Target, a NUDIX hydrolase from an unclassified Nocardiopsis: MSDPVIDLCVVLFREDGWVLLGERQNTGFQDGRYAIPGGGLEPGESVAQGAARELYEEVGVTVDPDTLHCAHVTHHRAPNGRTRIGFFFTAPEWEGTPVNREPHLCARLAWKDPDDLPENTIPFAADVIARIRAGERFSAHGWD

Starting design, a 66-residue minibinder: MTEEERRREQARLAIQDLAVVMGKYPDDRDLRRMAFDIFVELAKIAEGVTSESEAERLAEELARRQ

Predicted starting complex, target first:
């Protein structure tokens, strides 16, 4: 039994309530679909620090990790059988304007209306966004 | 298995995996605070606890194990 994989994501909500998504490309997984920015935890950092780091690396905006709020945690059984724990943060403020810093792995960044997400939004991501907006703190995905 | 039994079993699995994560990163204060909040929610489901104070007490027990 392997340890759960830790995913760190930041759900940026613009003042009008729109959410920032990135269209995956060349990753080998869910390519062509919109996802929430995020990545894995690295040695020597806290989950909040890792979320902030991934946000900067992918999107180019800066947040103070101490201001991040962990709005939602997921317990996910991926199709390949791997177990994942996802930490989804929100940020009350950030510095900078989003820019696609990983164009070989992300086709574009876009603000999307969470009440009318594109059909090519990853279902898991759409569900998490909806639960965050409803105030739910935890959800399970991919379990029977 | 009933829907409620499935929910409780799922909550127990989530508690186990979250505890593993907490144990790997014992110095992460934010992780411990977040895990406590989630343990409270999961304890209500897994043990059928309706009392907030009982759920908090169980969550404290789970956090101490980390």
């Amino acid at each position: 039994m392997s340890d759960p994989v830790i995913d760190l994501c930041v759900v940026l909500f613009r003042e009008d309530g729109w959410v920032l998504l990135g269209e995956r490309q060349n990753t080998g997984f869910q390519d062509g679909r919109y996802a929430i920015p995020g990545g894995g935890l690295e040695p020597g950092e806290s989950v909040a620090q890792g979320a902030a780091r991934e946000l900067y690396e992918e999107v180019g905006v800066t947040v103070d990790p101490d201001t991040l709020h962990c709005a939602h945690v997921t317990h996910h059984r991926a199709p390949n059988g791997r177990t994942r724990i996802g930490f989804f943060f929100t940020a009350p403020e950030w510095e900078g304007t989003p820019v696609n810093r990983e164009p070989h792995l992300c086709a574009r960044l876009a603000w999307k209306d969470p009440d009318d997400l594109p059909e090519n939004t990853i279902p898991f991501a759409a569900d998490v966004i909806a639960r965050i907006r409803a105030g739910e703190r935890f959800s399970a995905h991919g379990w029977d | 298995m009933t829907e409620e039994e499935r929910r409780r079993e799922q909550a127990r699995l989530a508690i186990q995996d979250l505890a593993v994560v907490m144990g790997k990163y014992p110095d992460d204060r934010d992780l411990r605070r977040m895990a406590f909040d989630i343990f409270v929610e999961l304890a209500k489901i897994a043990e059928g606890v309706t009392s907030e104070s009982e759920a908090e007490r169980l969550a404290e027990e789970l956090a101490r194990r980390q």

The site consisted of a largely hydrophobic strand surface on the target (Ile6, Cys70, Val73, His75, Ile85, Phe87, Phe89, Phe138), together with neighboring loops and the start of a helix at Val47 and Ala48. The binder engaged it through helices 1 and 2 and their connecting loop. All structures and binding effects described here were computed, not measured. Each mutant was built on, and compared with, the best design so far, called the reference.

## Mutant 1: Q10Y/D17F/K24A

In binder helix 1, Gln10 and Asp17 both hydrogen-bonded to target His75, and Lys24 formed a salt bridge with target Asp3. Q10Y/D17F/K24A was predicted to be a large loss for binding and was discarded. The mutant could not be placed reliably on the target. Removing three polar interactions at once may have left the helix poorly anchored.

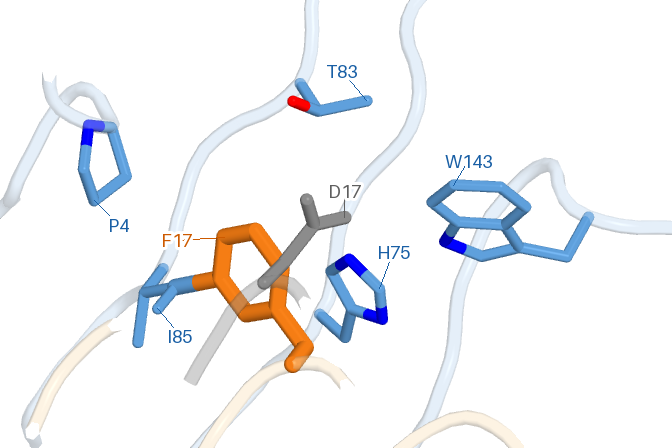
D17F with target Pro4, His75, Thr83, Ile85 and Trp143, with the old side chain in gray, the new one in orange and target residues in blue. Throughout, dashed lines are the polar contacts of just the one model drawn; the discussion ignores those that don't recur across predictions.

## Mutant 2: D28N/S51D/E56R

Binder loop residue Asp28 lay against target Ser46 and hydrogen-bonded to the Val47 backbone; Ser51 (loop) and Glu56 (helix 3) made no steady contact. D28N/S51D/E56R seemed to help modelled binding and became the reference. Asn28 bonded to the target Glu45 backbone, binder Asp30 gained hydrogen bonds to the Val47 and Ala48 backbone, and binder Leu18 reached target Ile85. A carboxylate suits the free NH groups at a helix start, so Asp30 may explain the gain, although no mutation was tested alone.

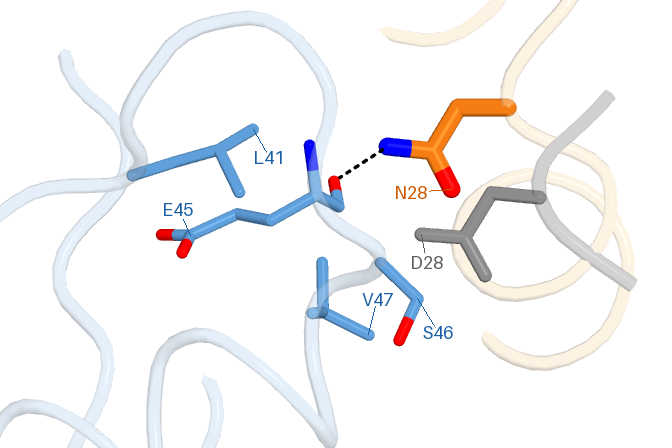
D28N with target Leu41, Glu45, Ser46 and Val47.

## Mutant 3: K24N/I38V

Binder Lys24 rested on target Asp3, and Ile38 in helix 2 on target Val73 and Arg137. In the complex, K24N/I38V was computed to be about affinity-neutral, and the reference stood. Asn24 hydrogen-bonded to Asp3, while Val38 touched Val73 and Phe138. Each position apparently traded one contact for a comparable one.

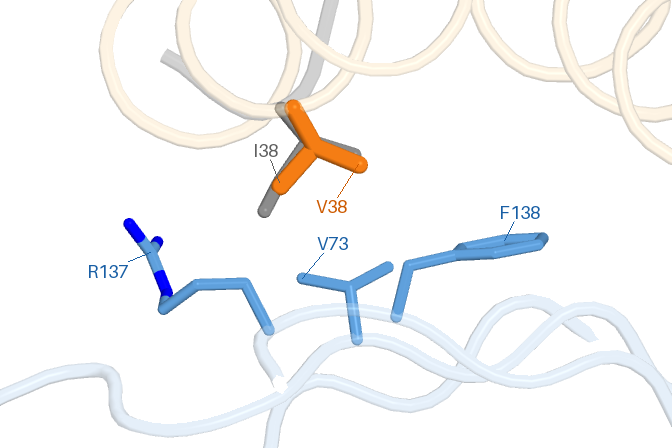
I38V with target Val73, Arg137 and Phe138.

## Mutant 4: L18F/I38V

Leu18 in binder helix 1 contacted target Ile85, and Ile38 contacted target Val73 and Arg137. Carrying L18F/I38V, the modelled complex appeared less stable than the reference. Phe18 reached Val73 as well as Ile85, whereas Val38 kept only Val73. Since I38V had been tolerated in mutant 3, the bulky ring was the likelier cause.

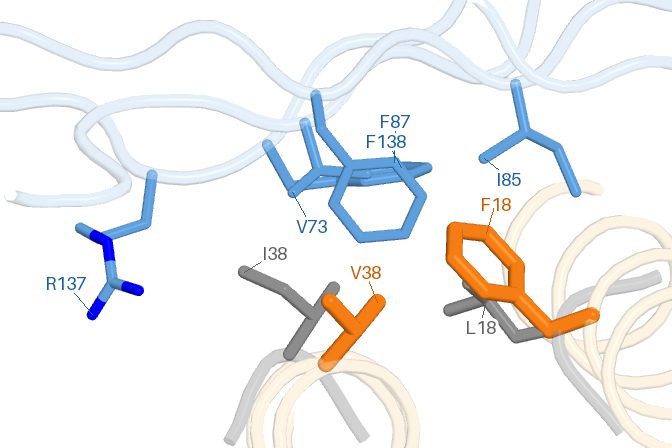
L18F/I38V with target Val73, Ile85, Phe87, Arg137 and Phe138.

## Mutant 5: L13S/N28L/L31Y

Binder Leu13 lay against target Trp143, Asn28 bonded to the Glu45 backbone, and Leu31 in helix 2 touched target Val47. For this binder, L13S/N28L/L31Y was predicted to hinder binding. The binder shifted, bringing Leu28 onto target Val47 and Phe87 and Tyr31 onto Cys70 and Phe89, while Ser13 only grazed His75 and Thr83. The new packing probably did not repay the contacts given up.

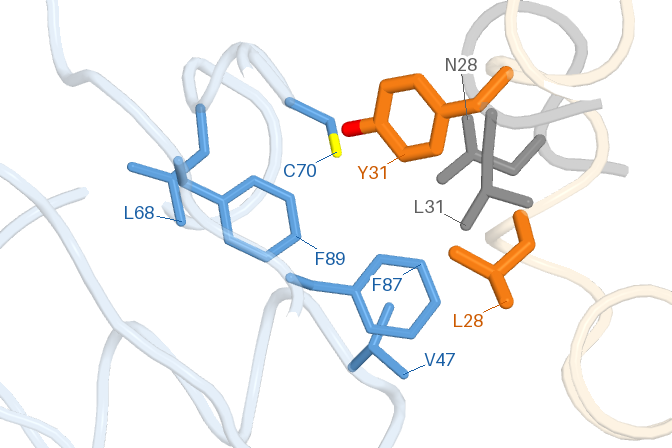
N28L/L31Y with target Val47, Cys70, Phe87 and Phe89, the old binder overlaid on the new pose.

## Mutant 6: V20I

Val20 in binder helix 1 touched target Pro4. V20I was judged neutral for predicted binding and was not kept. Ile20 reached target Asp3 as well, but an extra methyl group beside a charged loop residue probably offered little.

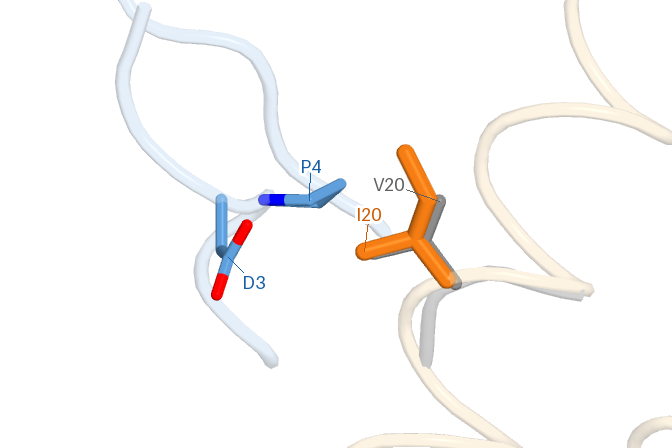
V20I with target Asp3 and Pro4.

## Mutant 7: M34I

Met34 in binder helix 2 sat among target Val47, Cys70, Phe87 and Phe89. M34I seemed to improve computed binding and was carried forward. Ile34 kept all of these but Val47, and binder Ile38 gained contact with target Phe138. The branched, less flexible side chain may have filled this hydrophobic patch at a lower entropic cost.

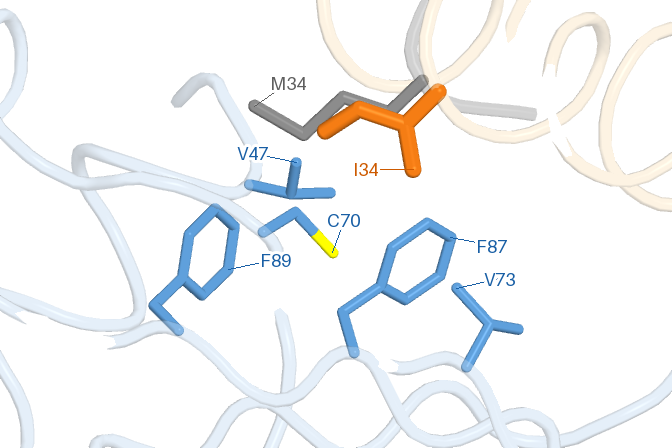
M34I with target Val47, Cys70, Val73, Phe87 and Phe89.

## Mutant 8: Q10E/A14V

In binder helix 1, Gln10 now hydrogen-bonded to target Asp144, and Ala14 faced target His75 and Phe138. Q10E/A14V was modelled as an affinity-reducing change. Glu10 formed a salt bridge with target Arg131 and bonded to the Ala140 backbone, while Val14 exchanged His75 for Val73. The larger residue at position 14 may have displaced the helix, but the two effects were not separated.

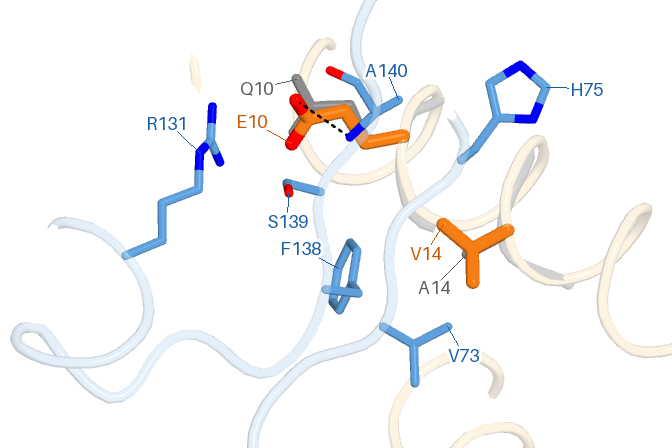
Q10E/A14V with target Val73, His75, Arg131, Phe138 and Ala140, the old binder overlaid on the new pose.

## Mutant 9: A14Y/L31F/L42V

Binder Ala14 touched target His75 and Phe138; in helix 2, Leu31 touched target Val47 and Leu42 touched Phe138. With A14Y/L31F/L42V, the predicted complex appeared far less stable than the reference. Tyr14 added target Ile85, Phe31 added Phe87, and Val42 kept Phe138. However, binder Leu18 lost Ile85 and binder Tyr25 lost Ile6, suggesting that the new rings disturbed existing packing.

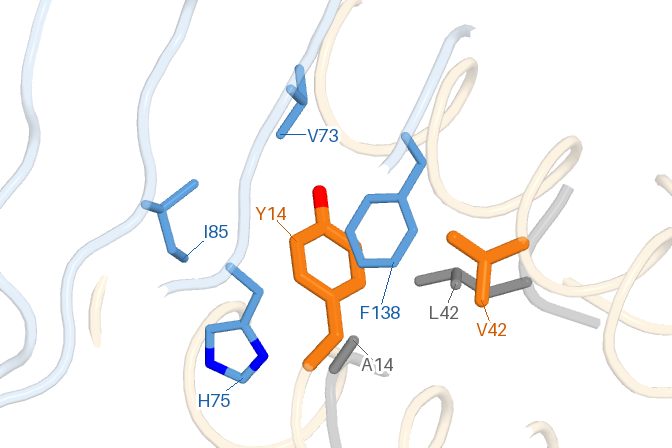
A14Y/L42V with target Val73, His75, Ile85 and Phe138.

## Mutant 10: D30Y/L31N

Asp30 in binder helix 2 hydrogen-bonded to target Ser46 and the backbone of Val47 and Ala48, and Leu31 rested on Val47. D30Y/L31N was expected to hinder binding severely. Tyr30 only brushed target Ser46 and Pro65, and binder Asn28 lost its backbone bond. Asn31 bonded to the Val47 backbone, but apparently could not replace the aspartate's network.

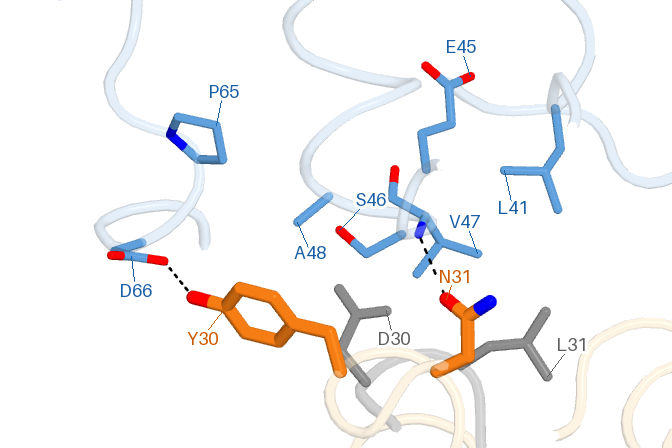
D30Y/L31N with target Glu45, Ser46, Val47, Ala48 and Pro65.

## Mutant 11: E41L/A43V

Neither Glu41 nor Ala43, both in binder helix 2, had a steady target contact. E41L/A43V was a gain for predicted binding and became the reference. Binder Leu41 made only marginal contact with target Arg137 and Phe138, and Val43 had no steady partner, so the contacts did not clearly explain the result.

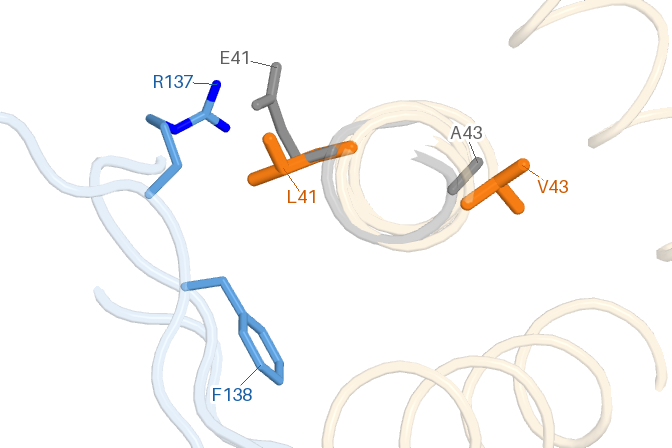
E41L/A43V with target Arg137 and Phe138.

## Mutant 12: L13H/A14I/D17H

Along binder helix 1, Leu13 touched target Trp143, Ala14 touched His75 and Phe138, and Asp17 lay against Pro4 and bonded to His75. L13H/A14I/D17H seemed to hurt modelled binding greatly. Those contacts persisted, while His13 added target His75 and His17 added Met1, Thr83 and Trp143. Crowding around His75 or removal of the negative charge may have outweighed the wider contact.

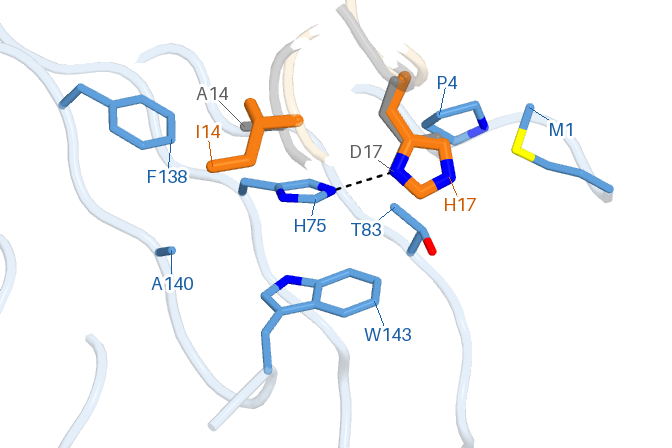
A14I/D17H with target Met1, Pro4, His75, Thr83, Phe138 and Trp143.

## Mutant 13: Y25N/V43A

Binder loop residue Tyr25 covered target Ile6 and Leu41, whereas Val43 had no steady contact. The Y25N/V43A mutant was computed to have reduced affinity. Asn25 scarcely reached either target residue, and Ala43 gained no partner. Lost aromatic packing was a plausible cause, although undoing part of mutant 11 may also have contributed.

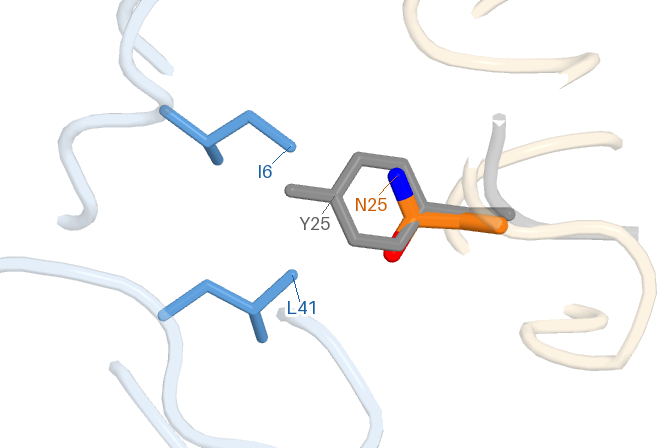
Y25N with target Ile6 and Leu41.

## Mutant 14: D30Y/I34W/L41Q

Binder Asp30 capped the target helix at Val47 and Ala48, Ile34 sat on target Cys70, Phe87 and Phe89, and binder Leu41 grazed Arg137 and Phe138. Carrying D30Y/I34W/L41Q, the modelled complex appeared much less stable than the reference. Tyr30 bonded to target Asp66 instead, Trp34 kept the same partners, and Gln41 had no steady contact. The salt bridge from binder Lys24 to target Asp3 also disappeared. As in mutant 10, losing the cap was a likely contributor.

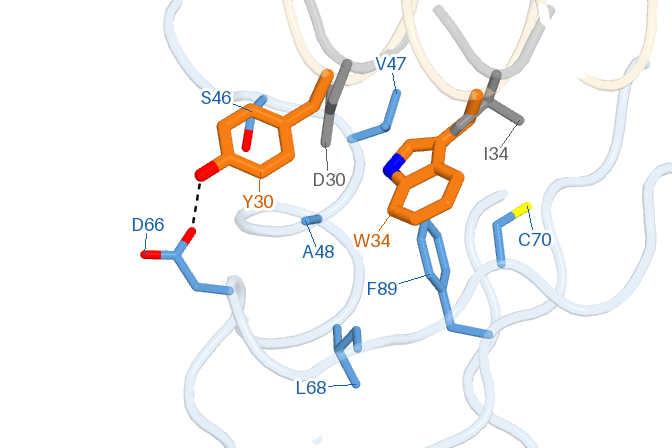
D30Y/I34W with target Ser46, Val47, Ala48, Asp66, Cys70 and Phe89.

## Mutant 15: A14G/L42F

Binder Ala14 and Leu42 both touched target Phe138, and Ala14 also touched His75. For this binder, A14G/L42F was predicted to weaken binding. Gly14 retained only a faint contact with His75, Phe42 stayed on Phe138, and binder Ile38 lost target Arg137. Glycine may have cost both packing and helix stability, though Phe42 could have shared responsibility.

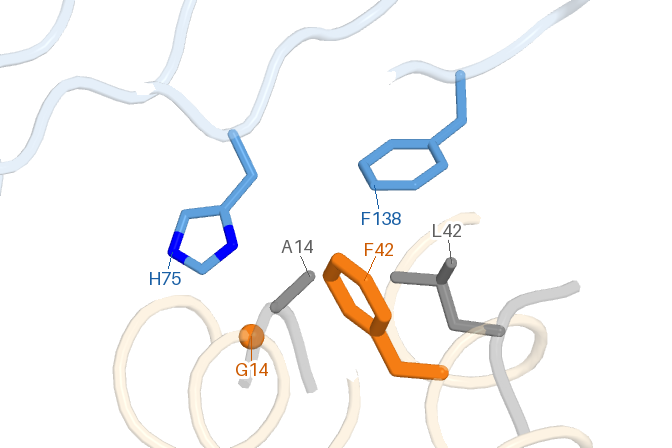
A14G/L42F with target His75 and Phe138.

## Mutant 16: L18Y

Binder Leu18 rested on target Ile85. L18Y was a heavy loss for predicted binding. Tyr18 nevertheless touched target Val73, Ile85 and Phe138 and hydrogen-bonded to the Thr74 backbone. Together with mutant 4, this suggested that an aromatic ring fitted poorly here, perhaps with an added cost for burying the hydroxyl.

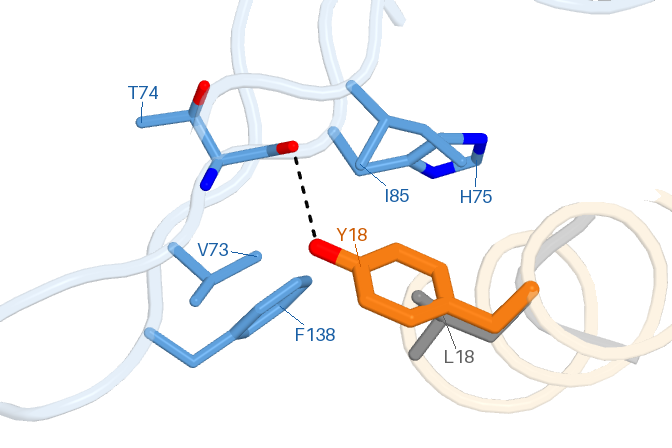
L18Y with target Val73, Thr74, His75, Ile85 and Phe138.

## Mutant 17: A14L

The methyl group of binder Ala14 met target His75 and Phe138. A14L seemed to hurt computed binding. Leu14 kept both partners, but binder Ile38 lost Phe138, while binder Leu41 and Ile45 settled on target Arg137 and Phe138, respectively. This single mutation supported the inference that the space suited a side chain of alanine's size.

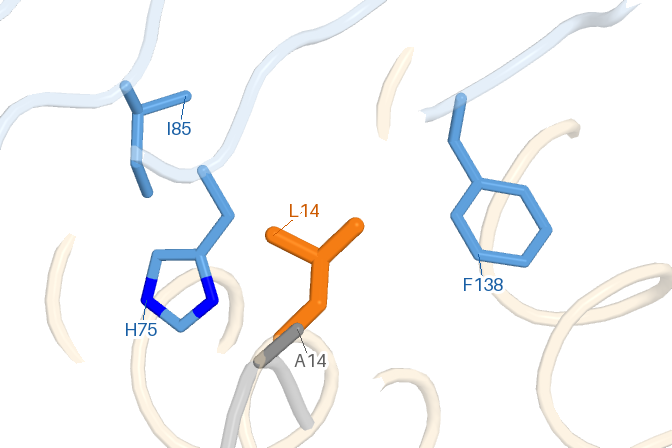
A14L with target His75, Ile85 and Phe138.

## Final design and target preferences

The best design was mutant 11, which carried D28N/M34I/E41L/A43V/S51D/E56R. Its interface was modelled with confidence, and it was predicted to bind far better than the starting design.

Final sequence: MTEEERRREQARLAIQDLAVVMGKYPDNRDLRRIAFDIFVLLVKIAEGVTDESEARRLAEELARRQ

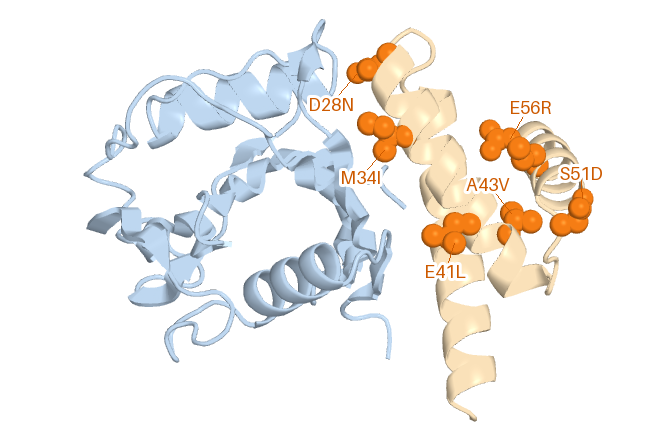
The whole final complex, with the target in pale blue, the binder in pale orange and side chains that differ from the start as orange spheres.

The predictions favored aliphatic side chains over the hydrophobic part of the site: binder Leu18 on target Ile85, Leu31 on Val47, Ile34 on Cys70, Phe87 and Phe89, Ile38 on Val73 and Phe138, and Leu42 on Phe138. Of these, only Ile34 was isolated as an improvement. Position 14, facing target His75 and Phe138, favored alanine, as every mutant with a larger or smaller residue there fared worse. Binder Leu13 and Tyr25 extended the packing to target Trp143 and to target Ile6 and Leu41, respectively.

Around this core, the favored designs kept polar side chains with specific partners: binder Asp30 capping the target helix, Asn28 on the Glu45 backbone and Asp17 on His75. Binder Arg6 and Gln10 engaged target Asp144, and Lys24 paired with target Asp3, where asparagine also appeared tolerable. These roles were inferred from contacts and combined mutations.

The predictions argued against enlarging position 14, placing aromatic rings at position 18, or trading the aspartates at 17 and 30 for bulky residues. Several mutants gained contacts yet lost predicted affinity, so the target appeared to reward side chains of fitting size over those that simply reached further.